Substitutions in a minibinder against a thioesterase domain-containing protein

The target is a thioesterase domain-containing protein from an Alphaproteobacteria bacterium.

Target sequence: MATSSTTTTPLPDFLSEAGWEIHDTTSPFTAPHGRMYQKFDADGVCWRAFQARDEHCNGAGIIHGGMLMTFADALMGMTVAHNARSTALTVRMTTDLLSIARPGDWVIGQAKVSKLTRSVAFVGAEAHVGKRPLIACQGLFKLMRRRELRSHRQK

Starting binder sequence: MKITGEQIGQPVIKQLIDDEGKVNPELFDLDDPEDRKELKEVLLYLKENYPEESKPIRERYGVN

Predicted structure:
């Protein structure tokens, strides 16, 4: 019987660096994407990594751009929540898909809040495979401090 | 042919403003002194990081 907490295959060297932990989300949208690894730096930067698998691919056998966008959105949202100690909602996210990733590649991302105010956060994220840039993002998040939810609706 | 602010990959700043270039009322209530202070803080950040894109809204709210 194989277990996810014990493996005979060595993990990549970067995961032996201090602070990396398994991050198995139970979020309904992200949990099917598999195990992630995560750490926070003292400056509030969040790092997240995963090994690309066949299940992440499009029909051409390369990692789906939507998978990379989901990874970046979740990474930015976690980074905001960590730094703001508040639930955050994505308001806008812009993404540049800079290169491709394939099954077996380790995708390592980092995100940092560049400006945090009372009700909004600006955050940037990027991810790489080795030294090769893969994705770059900018995000605007709304902080949900006490259910101060007001959405502009055209009704 | 010119693509307006609806183009793909729109700058994050577009969610801060309405169609007339005024600050989005769903984000800030300018009758609230704390929101006015916060808006100034946001606009100074935008001056540093998006100087050209933010210029119209900064001029509207007096943040050179």
């Amino acid at each position: 019987m194989a277990t996810s907490s014990t493996t005979t295959t060595p993990l990549p060297d970067f995961l032996s660096e201090a602070g990396w932990e398994i991050h198995d989300t139970t979020s309904p949208f992200t949990a099917p994407h598999g195990r992630m690894y995560q750490k926070f730096d003292a400056d509030g930067v969040c790092w997240r990594a995963f090994q690309a698998r066949d299940e992440h691919c499009n029909g051409a056998g390369i990692i789906h751009g939507g998978m990379l966008m989901t990874f970046a959105d979740a990474l930015m949202g976690m980074t905001v929540a960590h730094n703001a100690r508040s639930t955050a909602l994505t308001v806008r996210m812009t993404t540049d898909l800079l290169s491709i990733a394939r099954p077996g590649d380790w995708v390592i991302g980092q995100a940092k809040v560049s400006k945090l105010t009372r009700s909004v956060a600006f955050v940037g994220a990027e991810a790489h495979v080795g030294k090769r840039p893969l994705i770059a993002c900018q995000g605007l998040f709304k902080l949900m401090r006490r259910r101060e939810l007001r959405s502009h609706r055209q009704k | 042919m010119k693509i307006t602010g609806e183009q793909i990959g729109q700058p994050v700043i577009k969610q801060l403003i309405d169609d007339e270039g005024k600050v989005n009322p769903e984000l800030f209530d300018l009758d609230d002194p704390e929101d006015r202070k916060e808006l100034k803080e946001v606009l100074l950040y935008l001056k540093e990081n998006y100087p050209e894109e933010s210029k119209p809204i900064r001029e509207r709210y007096g943040v050179n």

All structures and binding effects here are predicted by computation, and none was measured.

Problem 1. The starting binder has no reliably modelled position on the target, so its Q15, in helix 1, has no assignable contacts. What does Q15M do?

Solution. The modelled interface improves, and this variant becomes the running best. M15 lies against target strand residues R92, T94, Q138, G139 and L140. A flexible, nonpolar side chain probably suits this patch better than a polar amide.

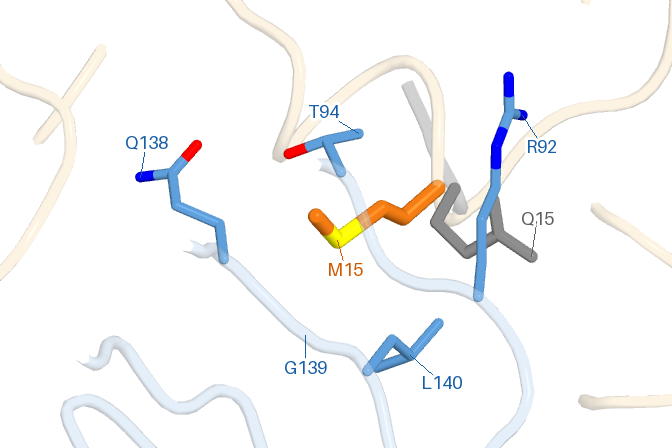
Q15M near target R92, T94, Q138, G139 and L140, with the old side chain gray, the new one orange and target residues blue. Only one of the repeated predictions is pictured each time, with dashes for its possible hydrogen bonds; some don't hold up in repeat predictions, and the text doesn't count them.

Problem 2. Binder loop residue K2 only grazes target E126. How does K2F fare?

Solution. It is predicted to be neutral and is not kept. F2 finds no consistent partner, so its ring probably adds little. Binder M15 loses contact with target T94.

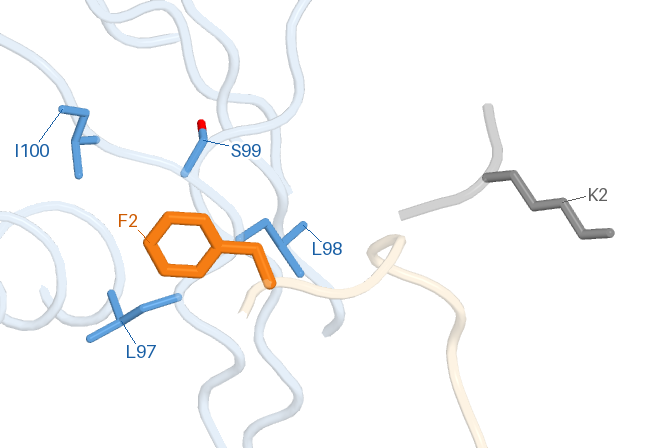
K2F with target L97, L98, S99 and I100.

Problem 3. Binder loop residue N24 brushes target V91, while Y45, in helix 2, hydrogen-bonds to target S114 and rests against S114 and K115. What follows from N24D with Y45W?

Solution. The pair is predicted to strengthen binding and is carried forward. The binder shifts, D24 forms a salt bridge with target R92, and W45 gives up the hydrogen bond but reaches target F122 as well as S114 and K115. The charge pairing, the broader ring or both may be responsible.

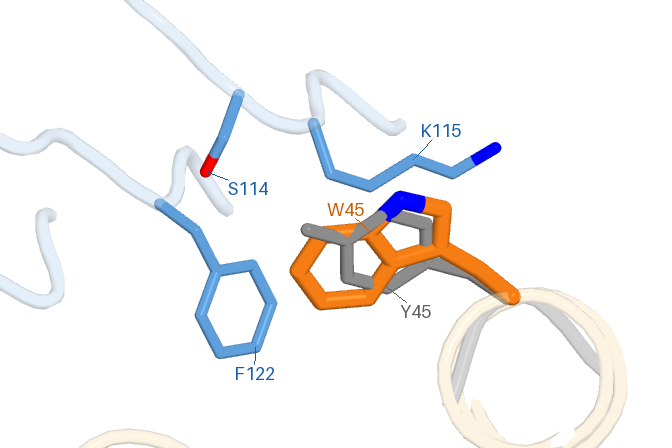
Y45W with target S114, K115 and F122.

Problem 4. Binder M15 contacts target R92, Q138, G139 and L140. Binder E38, in helix 2, hydrogen-bonds to target loop residues T117 and S119 and forms a salt bridge with R118. What happens with M15L and E38Y?

Solution. The modelled interface deteriorates sharply, and the variant is dropped. The binder can no longer be placed reliably. Branched leucine may fit less well than methionine, and tyrosine lacks the charge that paired with the arginine, but these effects cannot be separated.

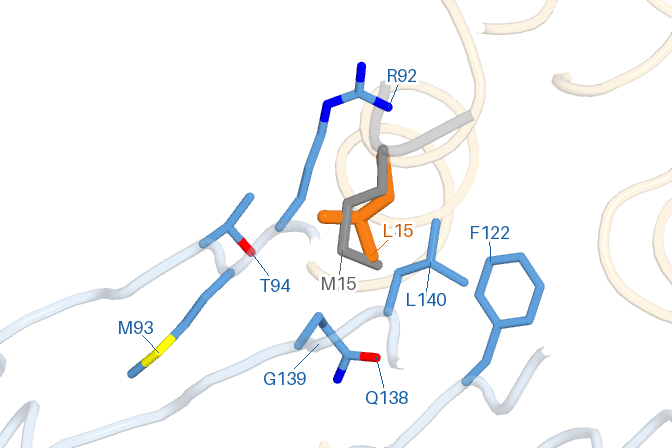
M15L with target R92, T94, F122, Q138 and L140.

Problem 5. In the running best, binder K2 now has no persistent contact with the target. What does K2F do in this setting?

Solution. Again it is predicted to be neutral, and the running best stands. F2 engages the target no more than lysine does.

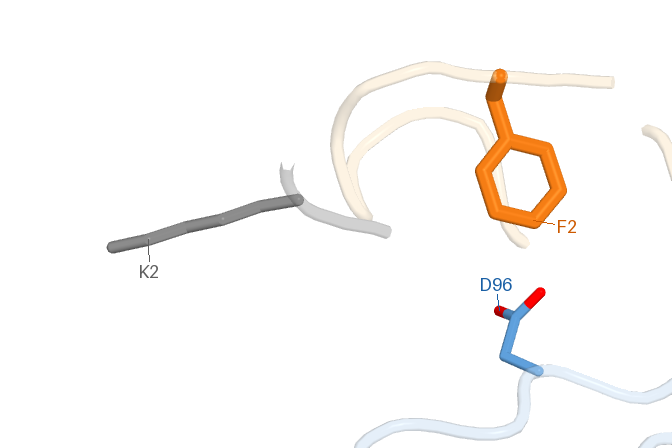
K2F with target D96.

Problem 6. Binder K2 has no stable partner, P11 in helix 1 touches target T94, and loop residue E26 skims target K142. How do K2F, P11A and E26I fare together?

Solution. The combination is computed to be favorable, and all three are kept. A11 touches target T94 and Q138, I26 lightly meets V91 and K142, and F2 remains unengaged. Binder I3 and M15 gain contact with target D96 and T94, respectively, while binder L16 leaves F122. Since K2F alone was neutral, the other two are likelier contributors, perhaps because alanine suits a helix better than proline.

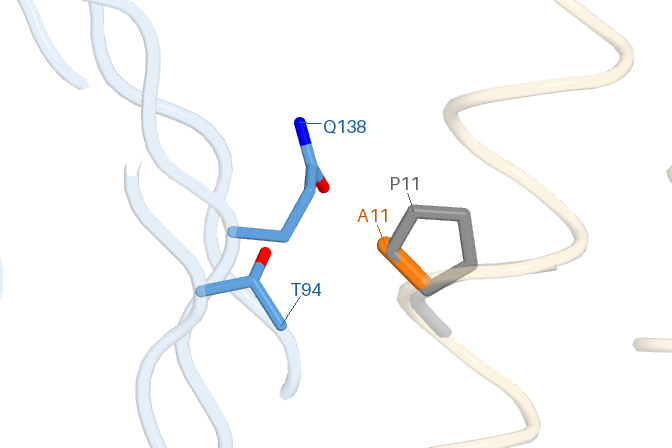
P11A with target T94 and Q138.

Problem 7. Binder I26 sits at the edge of target V91 and K142, and W45 covers target S114, K115 and F122. What comes of I26F with W45Y?

Solution. The variant is predicted to weaken binding and is set aside. F26 settles against target V91, and Y45 regains its hydrogen bond to S114 but misses F122, which binder L16 now touches. Tryptophan's breadth may matter more than that bond, though I26F could also carry a cost.

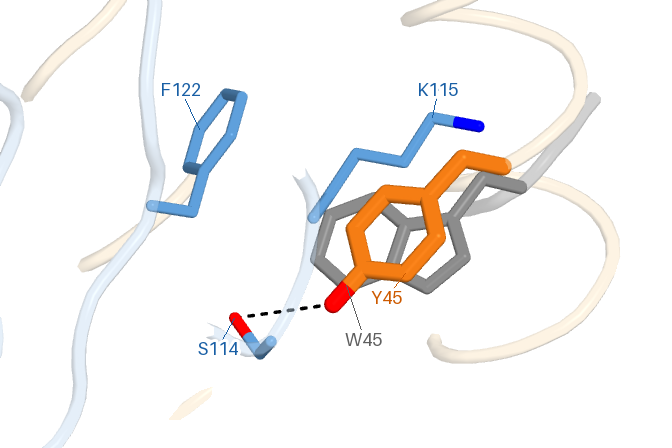
W45Y with target S114, K115 and F122.

Problem 8. Binder M15 spans target R92 to T94 and Q138 to L140, while E38 bonds along target T117 to V120, including a salt bridge with R118. What is the effect of M15Q with E38D?

Solution. The pair is predicted to be strongly deleterious and is discarded. Q15 hydrogen-bonds with target R92 and Q138 but packs only against L140. D38 still hydrogen-bonds to the target loop but loses the salt bridge. Lost nonpolar contact and a shorter acid probably outweigh the new contacts made by binder M1 and F2.

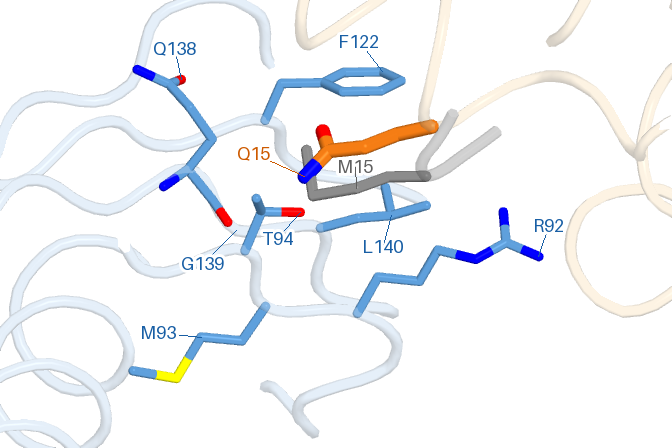
M15Q with target R92, T94, Q138, G139 and L140.

Problem 9. Binder L16, in helix 1, lightly touches target R92, F122 and L140, and E38 holds the target loop from T117 to V120. What do L16N and E38I do?

Solution. Together they are computed to be highly unfavorable, so neither is kept. No dependable binding arrangement emerges. Isoleucine cannot supply glutamate's charge or side-chain hydrogen bonds, and asparagine may disturb the packing around helix 1.

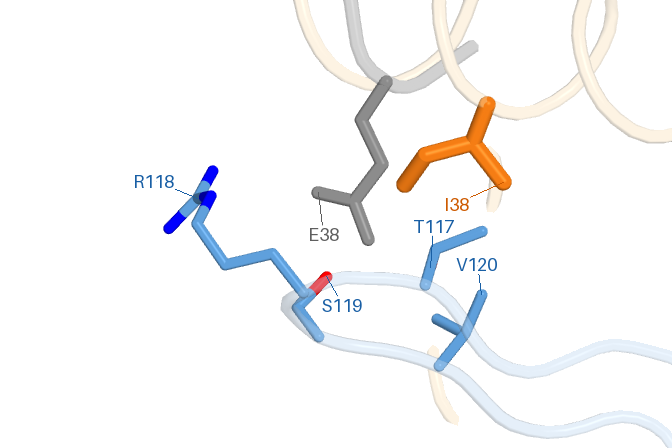
E38I with target T117, R118, S119 and V120.

Problem 10. Binder loop residue L27 lies against target V91 and L140 and makes a backbone hydrogen bond to K142. Binder K37, in helix 2, has no lasting target contact. What about L27V with K37L?

Solution. The modelled interface improves, giving a new running best. V27 keeps target L140 and the bond to K142, binder I26 takes over V91, and L37 stays off the target. Binder D35 and E38 lose a salt bridge and a backbone hydrogen bond, respectively, with target R118. These contacts do not clearly explain the gain.

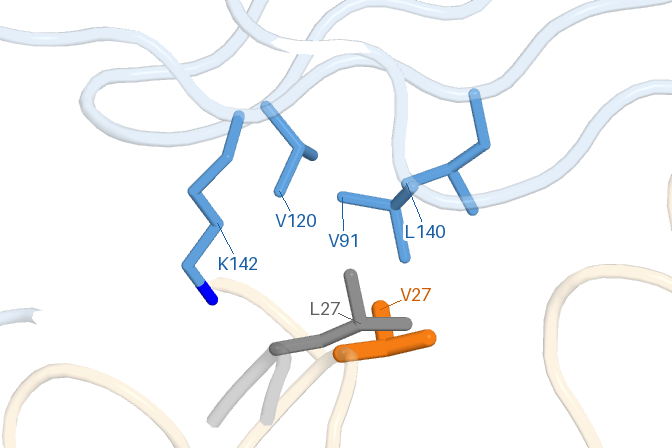
L27V with target V91, V120, L140 and K142.

Problem 11. Binder I3 makes glancing contact with target D96 and A136, and E20 has no regular partner. Both are in loops. How do I3T and E20K fare?

Solution. They are predicted to be beneficial and join the running best. T3 and its neighbor F2 make backbone hydrogen bonds to target E126, and binder M1 rests on target Q110. K20 stays unengaged. The binder's N-terminus appears to settle along the target strand, although an indirect effect of the charge reversal remains possible.

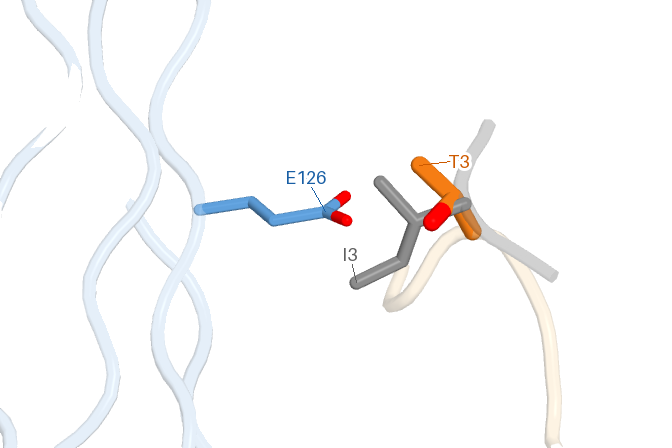
I3T with target E126.

Problem 12. Binder M1 touches target Q110 and makes a backbone hydrogen bond to E126. Binder E41, in helix 2, lies against target K115 and T117, forming a salt bridge with K115. What results from M1L with E41S?

Solution. This variant is computed to be unfavorable and is left behind. L1 loses its hold on the target, and S41 scarcely reaches K115 and T117. Serine is short and uncharged, so the missing salt bridge is a plausible cost, as is the loosened terminus.

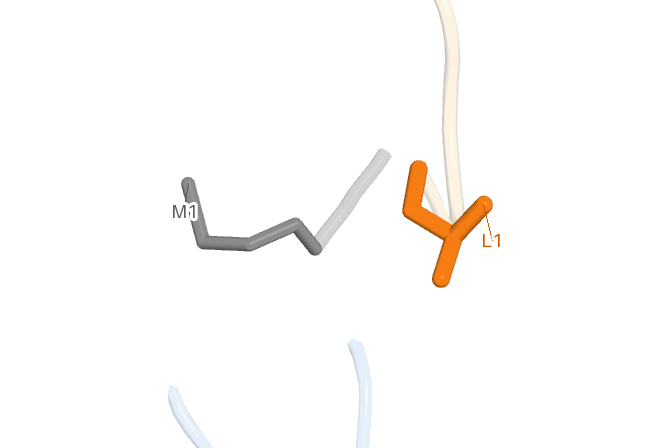
Close-up of M1L, with no target residue near enough to be drawn.

Problem 13. Binder F2 and T3 both make backbone hydrogen bonds to target E126, and F2 also leans on it. What happens with F2K and T3I?

Solution. The modelled interface deteriorates, and the running best is unchanged. I3 contacts target Q110 and G124 to E126, but K2 only brushes E126, both hydrogen bonds disappear, and binder M1 leaves Q110. The added packing apparently cannot replace the backbone pairing.

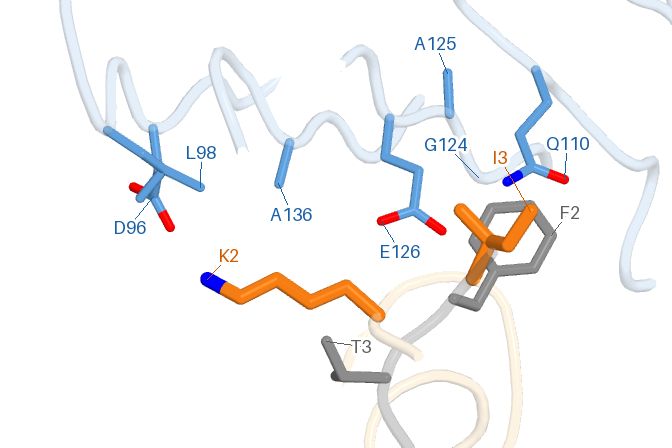
F2K and T3I with target Q110, G124, A125 and E126.

Problem 14. In binder helix 2, E34 and D35 form salt bridges with target R118 and R150, respectively, and V42 touches target F122. What is the effect of E34M, D35N and V42F?

Solution. The set is predicted to weaken binding greatly and is not adopted. M34 hardly meets target R118, and N35 has no stable partner. F42 spreads over target K115, T117 and F122, while binder E41 loses its salt bridge with K115. Removing the acids probably hurts on this basic surface, and the large ring may crowd E41 aside.

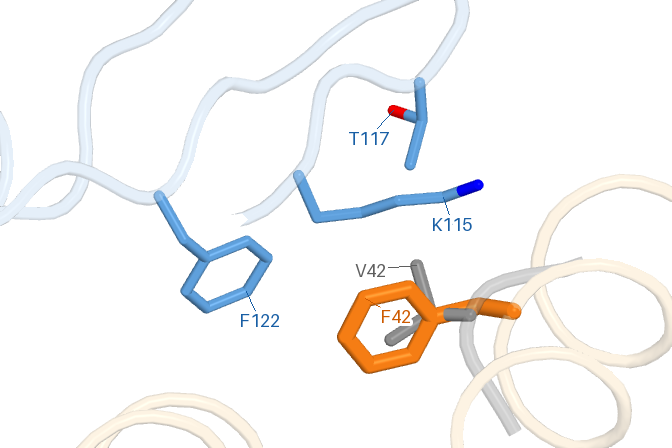
V42F with target K115, T117 and F122.

Problem 15. Binder M1 engages target Q110 and E126, and M15 sits among target R92, T94, F122 and Q138 to L140. How does M1Q with M15W fare?

Solution. The prediction is strongly unfavorable, and both are dropped. Q1 only skims target E126, H128 and P133, and binder T3 loses its bond to E126. W15 keeps most of methionine's contacts, trading target F122 for M93. The released terminus or a strained fit of the rigid ring could be responsible.

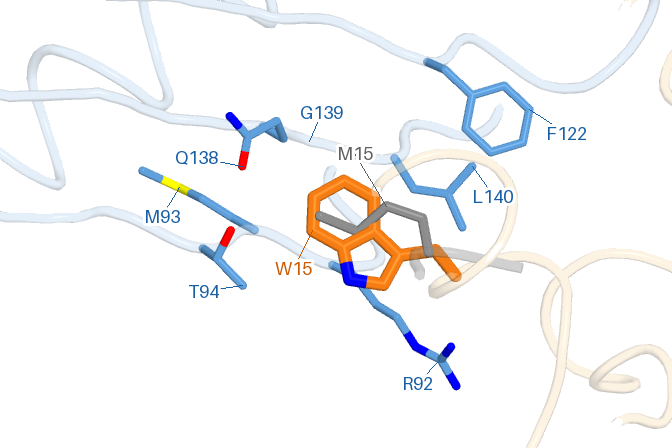
M15W with target R92, M93, T94, F122, Q138 and L140.

Problem 16. Binder M1 lies at target Q110 and E126, and W45 rests on target S114 and K115. What do M1K and W45Q do?

Solution. They are predicted to be severely deleterious and are not retained. The model finds no trustworthy placement for the binder. Both replace nonpolar side chains with polar ones, plausibly removing packing at separate parts of the interface.

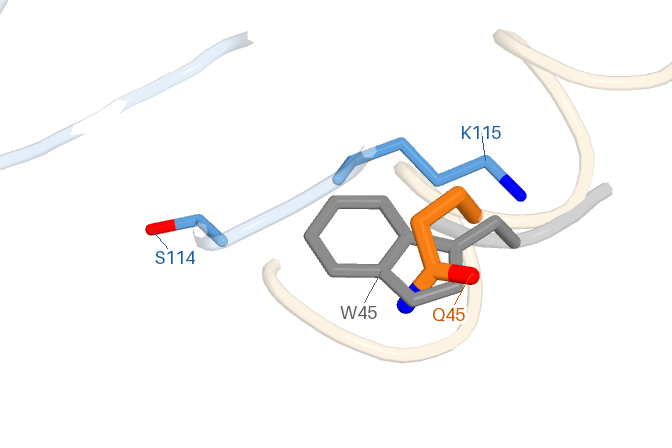
W45Q with target S114 and K115.

Problem 17. Binder V12, in helix 1, contacts target F122, and binder loop residue F28 contacts target V120. What follows from V12L with F28E?

Solution. The modelled interface deteriorates drastically, so the running best stays. The binder's position becomes uncertain. Glutamate puts a charge where a ring met a nonpolar side chain, and leucine may be too large beside F122. Either could account for the loss.

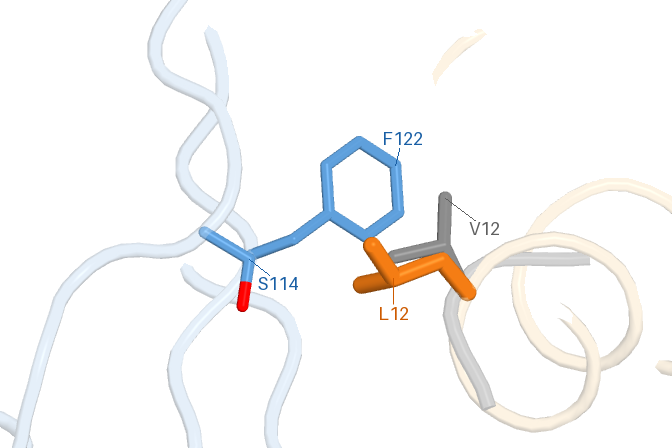
V12L with target S114 and F122.

Problem 18. Binder loop residue P25 has no consistent target contact, E38 bonds to target T117 and S119 and touches R118, and E41 pairs with target K115. What comes of P25T, E38D and E41Y?

Solution. The variant is computed to be very unfavorable and is discarded. It has no well-defined position on the target. Aspartate has less reach than glutamate, tyrosine cannot form the salt bridge, and losing proline may loosen the binder's loop, though none is tested alone.

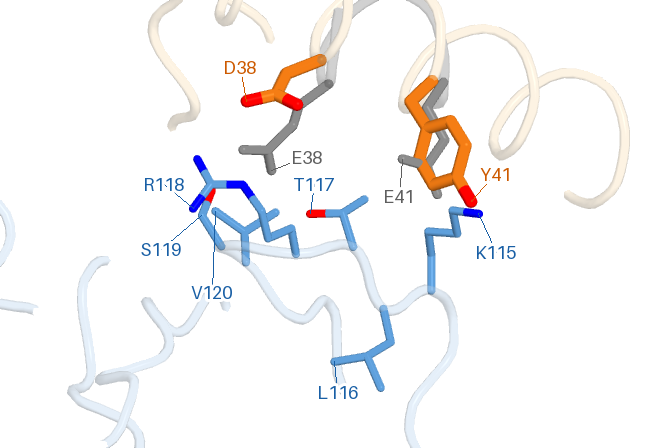
E38D and E41Y with target K115, T117, R118 and S119.

The overall best is the variant from Problem 11, which has a confidently modelled interface and is predicted to bind far better than the starting design. It carries K2F, I3T, P11A, Q15M, E20K, N24D, E26I, L27V, K37L and Y45W.

Final binder sequence: MFTTGEQIGQAVIKMLIDDKGKVDPIVFDLDDPEDRLELKEVLLWLKENYPEESKPIRERYGVN

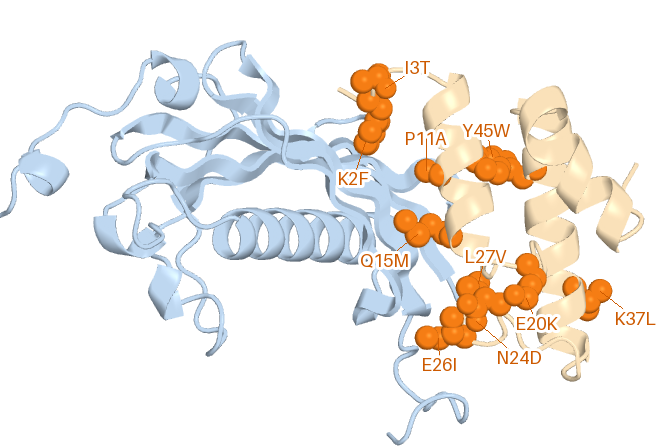
The final complex, with the target pale blue, the binder pale orange and side chains that differ from the start as orange spheres.

The predictions favor a binder that covers the target's strands with nonpolar side chains. Methionine at binder position 15, against target R92, T94, F122 and Q138 to L140, has the clearest support, as the only gain from a lone substitution. Around it, binder V12, L16 and V42 meet target F122, A11 meets Q138, I26 meets V91, V27 meets L140, F28 meets V120, and the broad ring of W45 covers S114 and K115.

They also favor acids facing the target's basic residues: binder D24 at target R92, E34 at R118, D35 at R150 and E41 at K115. Position 38 appears to need glutamate's length and charge at the target's T117 to S119 loop. At the binder's N-terminus, M1, F2 and T3 are favored as a group that hydrogen-bonds through its backbone to target E126.

The changes to avoid, on these predictions, are replacing M1, M15 or W45, shortening or neutralizing those acids, putting polar residues at positions 16 or 28, and adding bulk at 12 or 42. Each warning comes from variants with several substitutions, so the cost at any one position remains an inference.